# An antibody against a loop and its flanking helices in a Fido domain

A protein surface that mixes exposed hydrocarbon with charged groups poses a chemical problem. Nonpolar side chains gain from being covered, whereas polar groups must give up water and need partners in return. The site studied here, on a Fido domain-containing protein from Actinomycetes, had both: a loop bearing leucine and aromatic residues, next to helices bearing serine, arginine and lysine.

Target sequence: MIEYLTLEDALILIEDLAVGPVRDLGLLDSALHRPAATLWGHDAYATIDEKAAALLDSLVRNRPLVDGNKRLGWLATLVFLDINGHWIEAPDDDAYQLVMAVAAGELSLKGTAEALSQWRSHESEEIR

Starting antibody Fv: VH: QVQLVQSGAEVKKPGSSVKVSCKASGGSLDDYVVSWVRQAPGQGLEWMGGILDSLDMTNYAQKFQGRVTITADESSAYMELSSLRSEDTAVYYCATWDELKFIPEEEYWGQGTLVTVSS VL: DIQMTQSPSTLSASVGDRVTITCRASQNIGSSLAWYQQKPGKAPNLLIYKASNLATGVPSRFSGSGSGTEFTLTISSLQPDDLATYYCQQTYGPWTFGQGTKVEVK

Computed backbone of the complex, before any changes:
Amino acid sequence: MIEYLTLEDALILIEDLAVGPVRDLGLLDSALHRPAATLWGHDAYATIDEKAAALLDSLVRNRPLVDGNKRLGWLATLVFLDINGHWIEAPDDDAYQLVMAVAAGELSLKGTAEALSQWRSHESEEIR
Amino acid sequence: QVQLVQSGAEVKKPGSSVKVSCKASGGSLDDYVVSWVRQAPGQGLEWMGGILDSLDMTNYAQKFQGRVTITADESSAYMELSSLRSEDTAVYYCATWDELKFIPEEEYWGQGTLVTVSS
Amino acid sequence: DIQMTQSPSTLSASVGDRVTITCRASQNIGSSLAWYQQKPGKAPNLLIYKASNLATGVPSRFSGSGSGTEFTLTISSLQPDDLATYYCQQTYGPWTFGQGTKVEVK
Repeated sequence: MIEYLTLEDALILIEDLAVGPVRDLGLLDSALHRPAATLWGHDAYATIDEKAAALLDSLVRNRPLVDGNKRLGWLATLVFLDINGHWIEAPDDDAYQLVMAVAAGELSLKGTAEALSQWRSHESEEIR
Repeated sequence: QVQLVQSGAEVKKPGSSVKVSCKASGGSLDDYVVSWVRQAPGQGLEWMGGILDSLDMTNYAQKFQGRVTITADESSAYMELSSLRSEDTAVYYCATWDELKFIPEEEYWGQGTLVTVSS
Repeated sequence: DIQMTQSPSTLSASVGDRVTITCRASQNIGSSLAWYQQKPGKAPNLLIYKASNLATGVPSRFSGSGSGTEFTLTISSLQPDDLATYYCQQTYGPWTFGQGTKVEVK
């Protein structure tokens, strides 16, 4: 079962990053709900990487904050993956380039998910 | 803001197929849920199926499974109904929904396409 | 597929009356329900989404309520312009419409 970030979770992250203020609470809430979206009884974003990509894309491009949307978007993505037993190991420059490409509309959702997939690690039954 | 223009009325014989097109003016349909709904004379609305092309999602109502095919390209969506019968005589509508929400807050309907099936 | 049953099928009311149309789902659909108005010869128009949210430009005399399996569209004071057929639609699974309720003015 996938765990999703709540609006309360996002507000805590915003405070911890010292970003904001929140410009549009509705857009923030919408971005947090996108990963769980369904259509015709099926997940619109089927994999953990696609769900993470949807979260990142919406936070970065909806711009729910006055300032710090990219920083919130990246941290929220990492936290989302972490609460589901996954983490990202990416060089800082590569992560920055990913977020910039998403913000510019230069990377598709599938492309974003692929990039996250290449950096993602998870707990194994044999290694935990 | 989006306008949908459908192909023109058609008269078909039983056993044939019809393909109705739906084109968005000035834009792309890739990120919209495009739905097909028909209405027989004096009858209610029937959802036939829909497509969200950017996520490779297509779904059909059980009643039409096996007879309907919904496809899309960048600017248009298409609905093809095969093995036509007289009870398929109806007005066929396309409609769009915002991809990000998957529920209608604002939606747009095409003008409808009358398909008449008679021998 | 989820079956949607509307009642009544036809309703006659006077201008100024409160009109209530109900819609029942064959399974729990949460709040994933929309209401549409269709006037003769026209495409449907959205009235209500997510069971209770009024669509842009819809008069405040329209309201929606309910969750789970039972839903209600209410017109608080019927106007001549409200002569139409009304449909509910579930969006929880593969979409389905109710059979419609025709509203006539006495």

H: and L: mark heavy- and light-chain residues, numbered sequentially along each chain; target residues have no prefix. All structures and binding effects were computed, and none was measured. Each variant was compared with its parent, the best design up to that point.

In the starting model, H:V33, H:W47, H:N59 and L:W95 gathered around W40, while H:L52, H:L55 and H:M57 covered L39, A44 and Y45. Salt bridges joined H:E99 to R34 and H:D56 to K110.

## The surroundings of W40

Following L:Y92→F, the binder was predicted to hold the target about as tightly as the parent. Both rings only grazed W40 and G41, so the hydroxyl of this CDR-L3 tyrosine appeared to contribute little. The parent was kept.

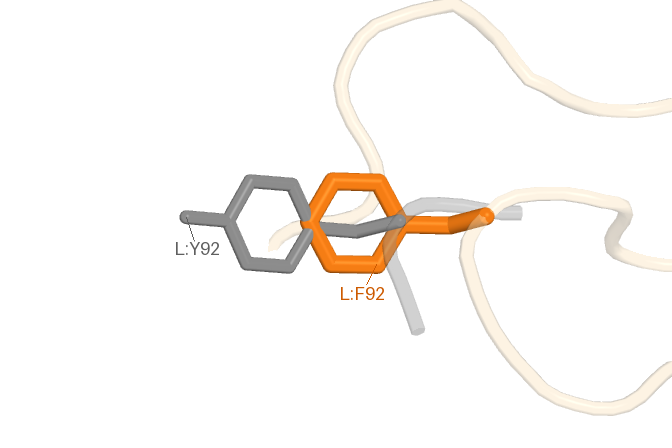
L:Y92→F, with no target residue near enough to draw; in the close-ups, old side chains are gray, new ones orange and target residues blue. Here and below, any dashes link polar atoms that lie close in one sampled model; a bond that most other predictions lack is treated as absent in the text.

For H:G50→Y + H:I51→Y, in CDR-H2, the computed result was weaker binding. Both original residues had lightly brushed W40. H:Y50 now lay against L39 and W40, while H:Y51 found no lasting partner. The binder shifted, making new contacts with R61, L109 and S58, but H:V33 lost L39 and W40, and H:L55 lost A44. The added bulk may have displaced a better arrangement, and the pair was dropped.

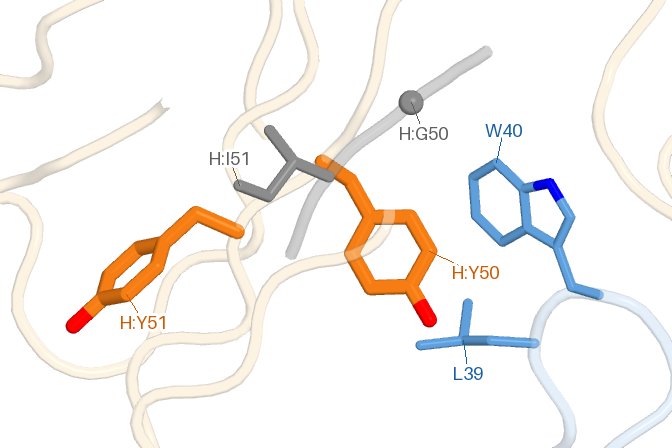
H:G50→Y + H:I51→Y beside L39 and W40.

## CDR-H3 along the helix

The binding prediction for H:F102→Y was essentially no change. The phenylalanine had made no persistent contact, whereas the tyrosine rested against S30 and H33 and formed a backbone hydrogen bond to S30. Contacts also appeared from H:E99 to L39, H:L100 to Y45 and H:I103 to G26. These additions brought no clear advantage, so the parent stayed.

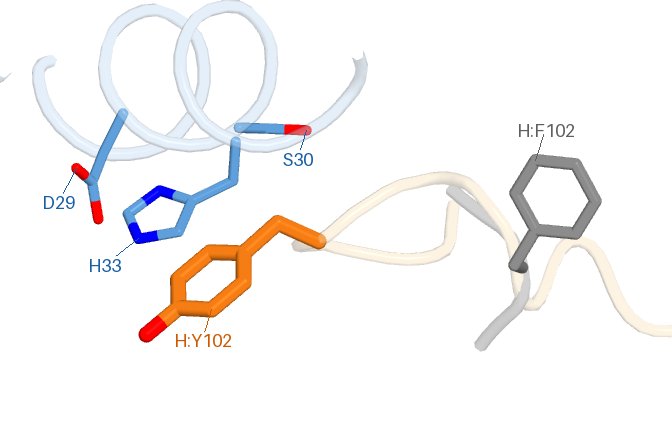
H:F102→Y near D29, S30 and H33, with the old binder overlaid on the new pose.

With H:N59→D + H:L100→G, binding was expected to match the parent's. Aspartate at position 59 of CDR-H2 leaned on W40 as asparagine had. At position 100, leucine's packing against R34 gave way to a backbone hydrogen bond with the same residue. That exchange may have been roughly even, and neither mutation was retained.

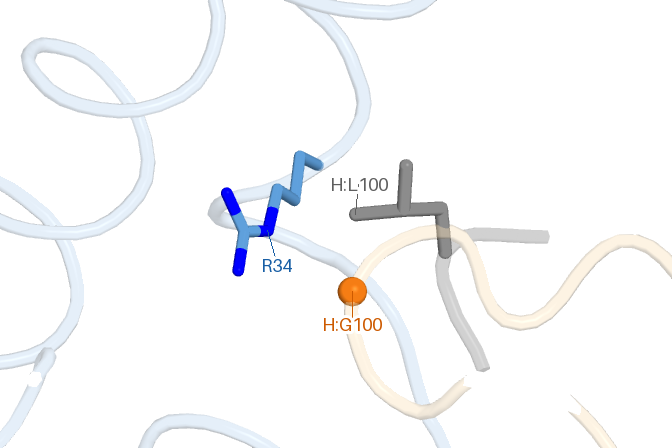
H:L100→G next to R34.

## The base of CDR-H2

Computed binding for H:G50→L was far weaker. Glycine had only skimmed W40, and with leucine the complex could not be modelled reliably, leaving no new contacts to interpret. Since tyrosine here had accompanied a shifted pose, the likely lesson was that the original fit left little room for a side chain. Glycine stayed.

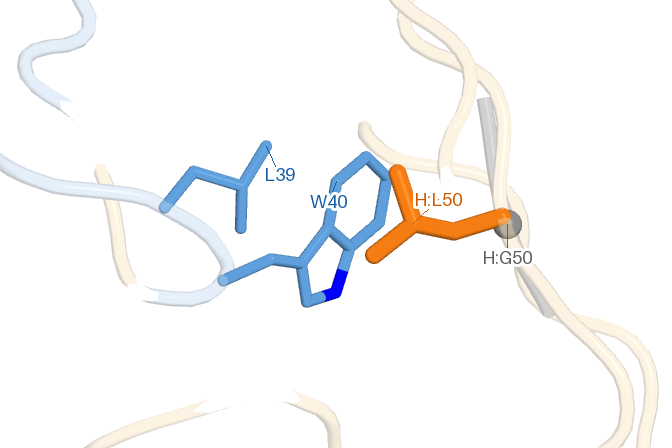
H:G50→L by L39 and W40, with the variant overlaid on the earlier design's pose.

## Between R34 and Y45

The prediction for H:E99→F was a gain in binding. Glutamate had formed a salt bridge with R34 and a hydrogen bond to Y45; phenylalanine gave up both and settled against L39, A44 and Y45. A surface salt bridge often yields little net energy, because both charges are already well hydrated. Covering this largely nonpolar patch was probably worth more, and the variant became the parent.

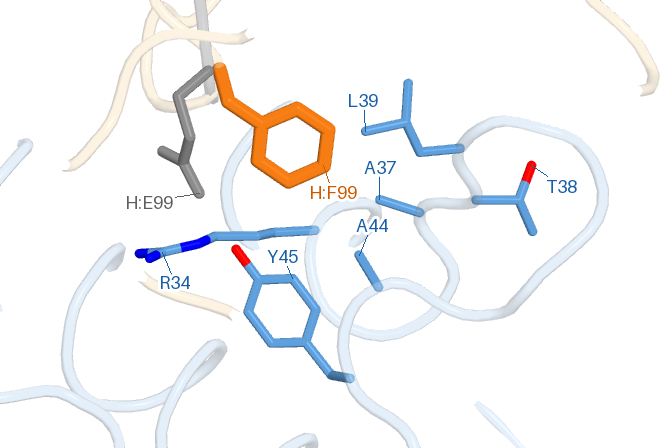
H:E99→F among R34, A37, L39, A44 and Y45.

After H:F99→P + H:F102→W, the binder was predicted to bind less tightly. Proline kept none of the ring's contacts with L39, A44 and Y45. In this parent H:F102 touched S30 and hydrogen-bonded to it through the backbone, and tryptophan did neither. Both positions lost their hold, so the cost could not be divided between them. The variant was discarded.

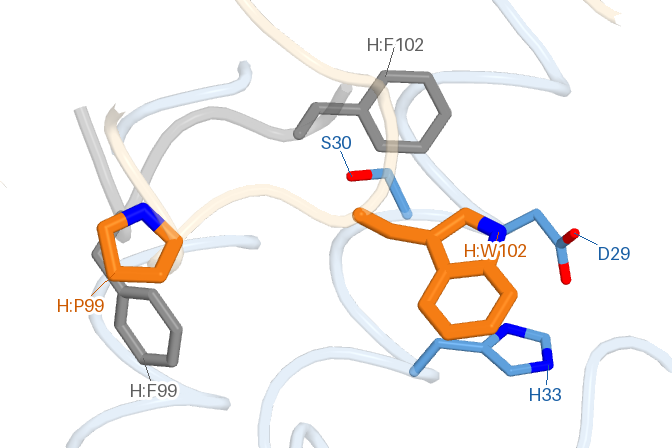
H:F99→P + H:F102→W, with D29, S30 and H33 drawn and the old binder overlaid on the new pose.

## The faces of the target loop

For H:L52→M + L:W95→F, calculated binding was about the same. Leucine had sat firmly against L39, while methionine only brushed L39 and W40. In CDR-L3, phenylalanine preserved tryptophan's contact with W40, suggesting that a smaller aromatic ring could serve there. The parent was unchanged.

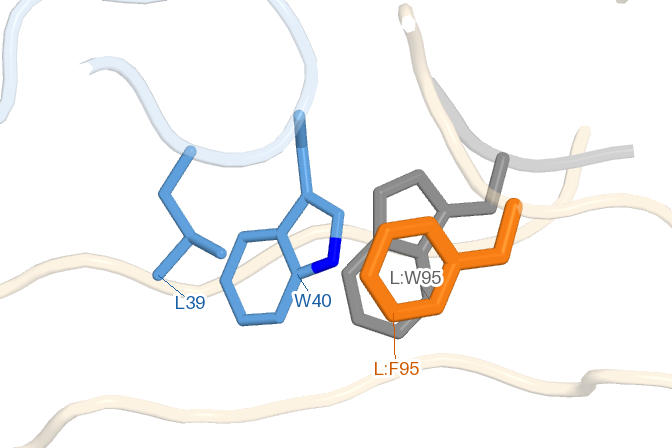
L:W95→F alongside L39 and W40.

H:M57→L + L:Y92→L likewise left predicted binding level. H:L57 kept methionine's contact with A44 but lost the one with L39. In this parent L:Y92 made a main-chain hydrogen bond to the main chain of G41, and leucine kept it, as suits a bond that uses no side-chain atoms. The pair was not adopted.

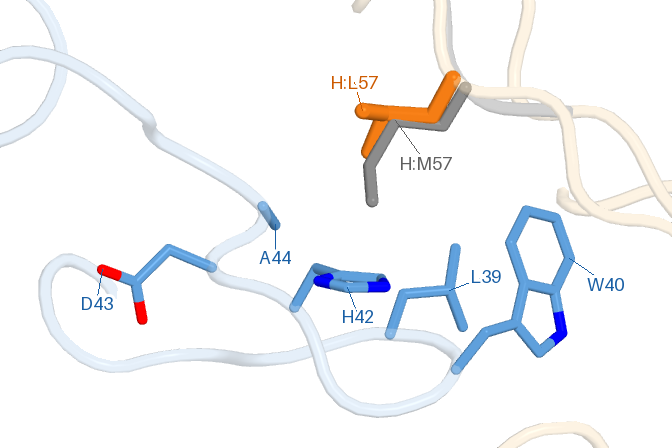
H:M57→L near L39, W40, H42, D43 and A44.

## CDR-H3 near S30

Following H:W97→Y + H:F102→P, the binder was expected to bind more tightly. H:W97 had no steady partner, and tyrosine just reached L39. H:P102 remained against S30 but lacked the earlier backbone hydrogen bond. These contacts did not explain the gain. Proline restricts the backbone and may have steadied CDR-H3, though neither mutation was tested alone. Both were carried forward.

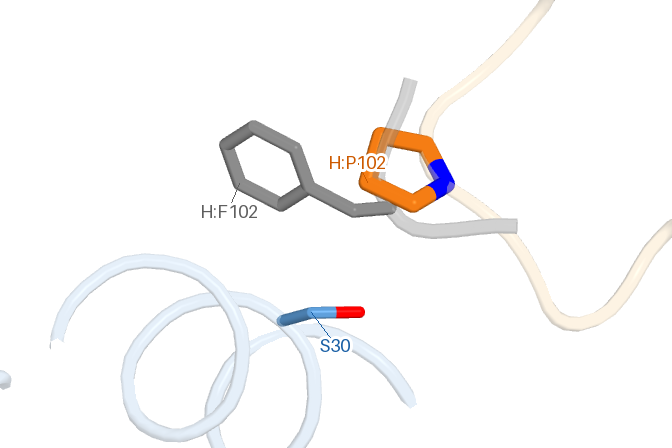
H:F102→P at S30, with the old binder overlaid on the new pose.

## The loop at L39, W40 and G41

The computed effect of H:V33→W + L:G93→I was much weaker binding. The CDR-H1 valine had nestled against L39 and W40, and the CDR-L3 glycine had lain at the edge of W40 and G41. No trustworthy pose emerged for the variant. Both mutations added bulk beside the target loop, so either could have crowded it. The parent stood.

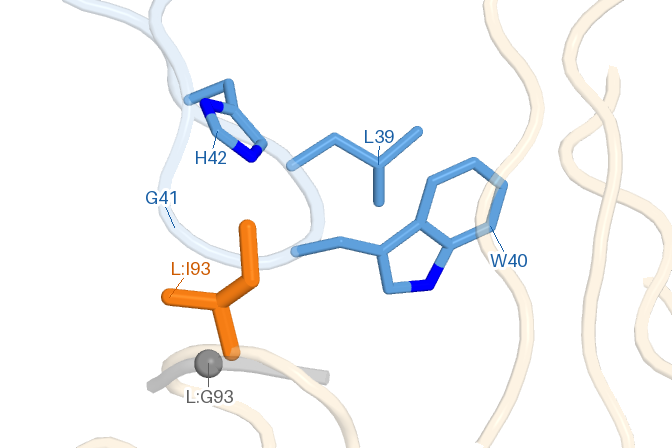
L:G93→I near L39, W40, G41 and H42, with the variant overlaid on the earlier design's pose.

The prediction for H:F99→E + H:P102→F + H:P104→R + L:T91→I was a loss of binding. Glutamate recovered its bonds to R34 and Y45, at the expense of the ring's packing against A37, L39, A44 and Y45. Position 102 moved from S30 to A37, and L:W95 gained contact with L39. Positions H:104 and L:91 had no steady contact before or after. The result agreed with a preference for phenylalanine at H:99 without isolating it, and the set was rejected.

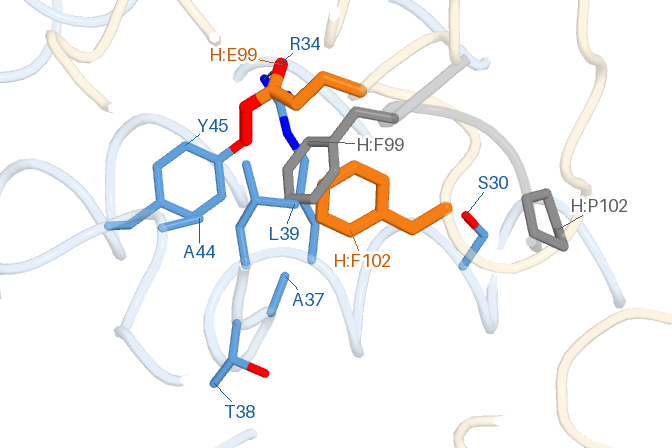
H:F99→E + H:P102→F, with S30, R34, A37, L39, A44 and Y45.

With H:V33→F alone, the binder was predicted to bind far less tightly. Valine's snug contact with L39 and W40 was replaced by a complex too uncertain to interpret. Both aromatic replacements had now fared this way, which suggested that the space suited a compact side chain. Valine was kept.

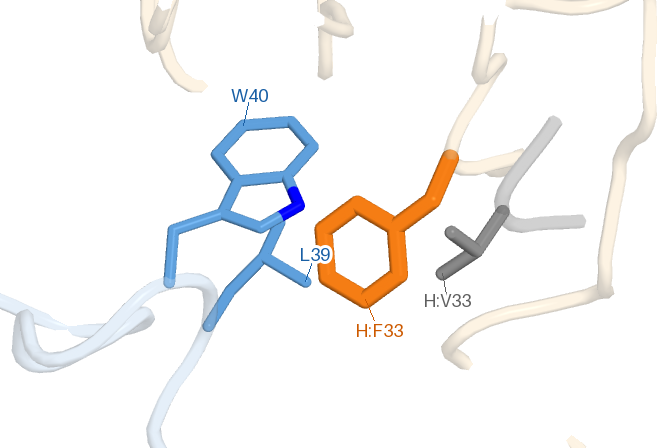
H:V33→F beside L39 and W40.

## CDR-H2 and CDR-L3 around W40

Computed binding for H:I51→V was practically unaltered. Isoleucine and valine, both β-branched and nonpolar, made only glancing contact with W40, so the missing methyl group seemed to matter little. Isoleucine remained.

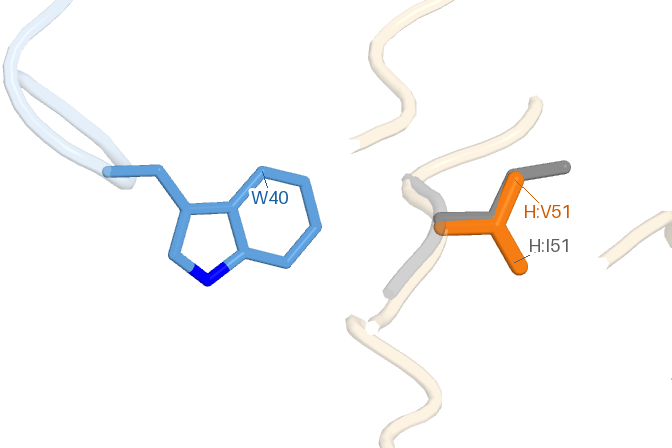
H:I51→V near W40.

For H:D53→L + L:W95→Y, the prediction was a gain. Neither residue at H:53 engaged the target consistently, tyrosine met W40 as tryptophan had, and H:F99 lost its contact with L39. The contacts offered no clear explanation. Removing a charge from CDR-H2 or refining the fit against W40 might have helped, but the two could not be separated. This variant became the parent.

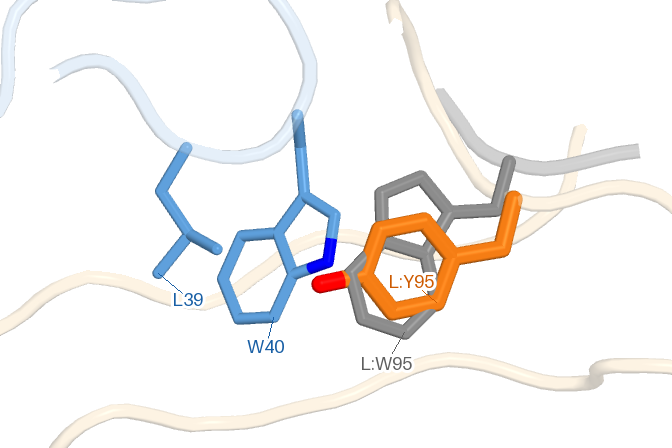
L:W95→Y next to L39 and W40.

## The rim of the interface

Following H:D30→Y + H:E105→D + L:S32→D + L:Y92→L, tighter binding was predicted. The first three positions had no stable target contact in either form, and L:L92 retained the main-chain bond to G41. The differences appeared in CDR-H3: H:L100 gained a backbone hydrogen bond to R34, while H:P102 traded its packing against S30 for a backbone hydrogen bond to it and contact with N62. The mutations may have acted indirectly by repositioning this loop, and all four were kept.

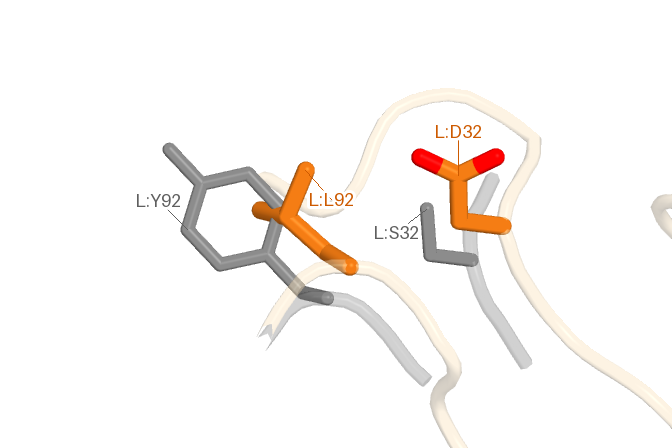
L:Y92→L + L:S32→D, with no target residue close enough to draw.

## What the target asks of a binder

That variant was the best overall, with a confidently modelled interface and predicted binding far stronger than at the start. It carried H:D30→Y, H:D53→L, H:W97→Y, H:E99→F, H:F102→P, H:E105→D, L:S32→D, L:Y92→L and L:W95→Y.

Final sequences: VH: QVQLVQSGAEVKKPGSSVKVSCKASGGSLYDYVVSWVRQAPGQGLEWMGGILLSLDMTNYAQKFQGRVTITADESSAYMELSSLRSEDTAVYYCATYDFLKPIPDEEYWGQGTLVTVSS VL: DIQMTQSPSTLSASVGDRVTITCRASQNIGSDLAWYQQKPGKAPNLLIYKASNLATGVPSRFSGSGSGTEFTLTISSLQPDDLATYYCQQTLGPYTFGQGTKVEVK

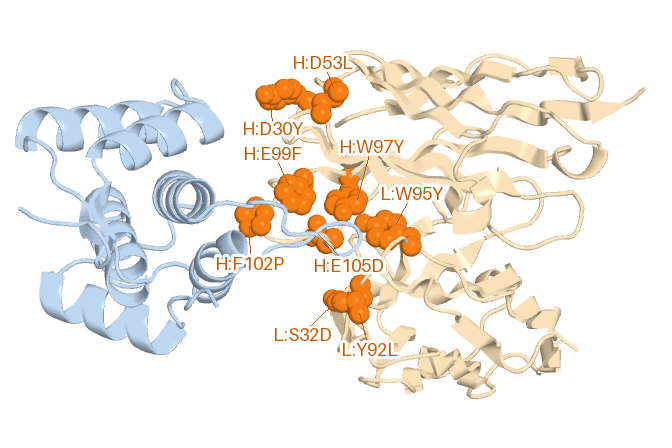
The final complex, with the target pale blue, the binder pale orange and side chains that differ from the start as orange spheres.

The predictions favored a close, mostly nonpolar fit around the target loop. W40 was held by compact H:V33, together with H:W47, H:N59 and an aromatic residue at L:95. Aliphatic H:V33, H:L52 and H:M57 covered L39, while H:L55, H:M57 and H:F99 covered the patch at A44 and Y45. Phenylalanine in place of glutamate at H:99 was the only improvement traced to a single mutation.

Polar recognition in the favored design came from the backbone: H:L100 to R34, H:P102 to S30 and L:L92 to G41. The side chain at L:92 was flexible in identity, and proline at H:102, lying against L27 and N62, was supported only in combination with other mutations.

The predictions argued against aromatic bulk at H:33, against replacing H:G50 with a large residue, and against giving up the ring at H:99 to regain a salt bridge.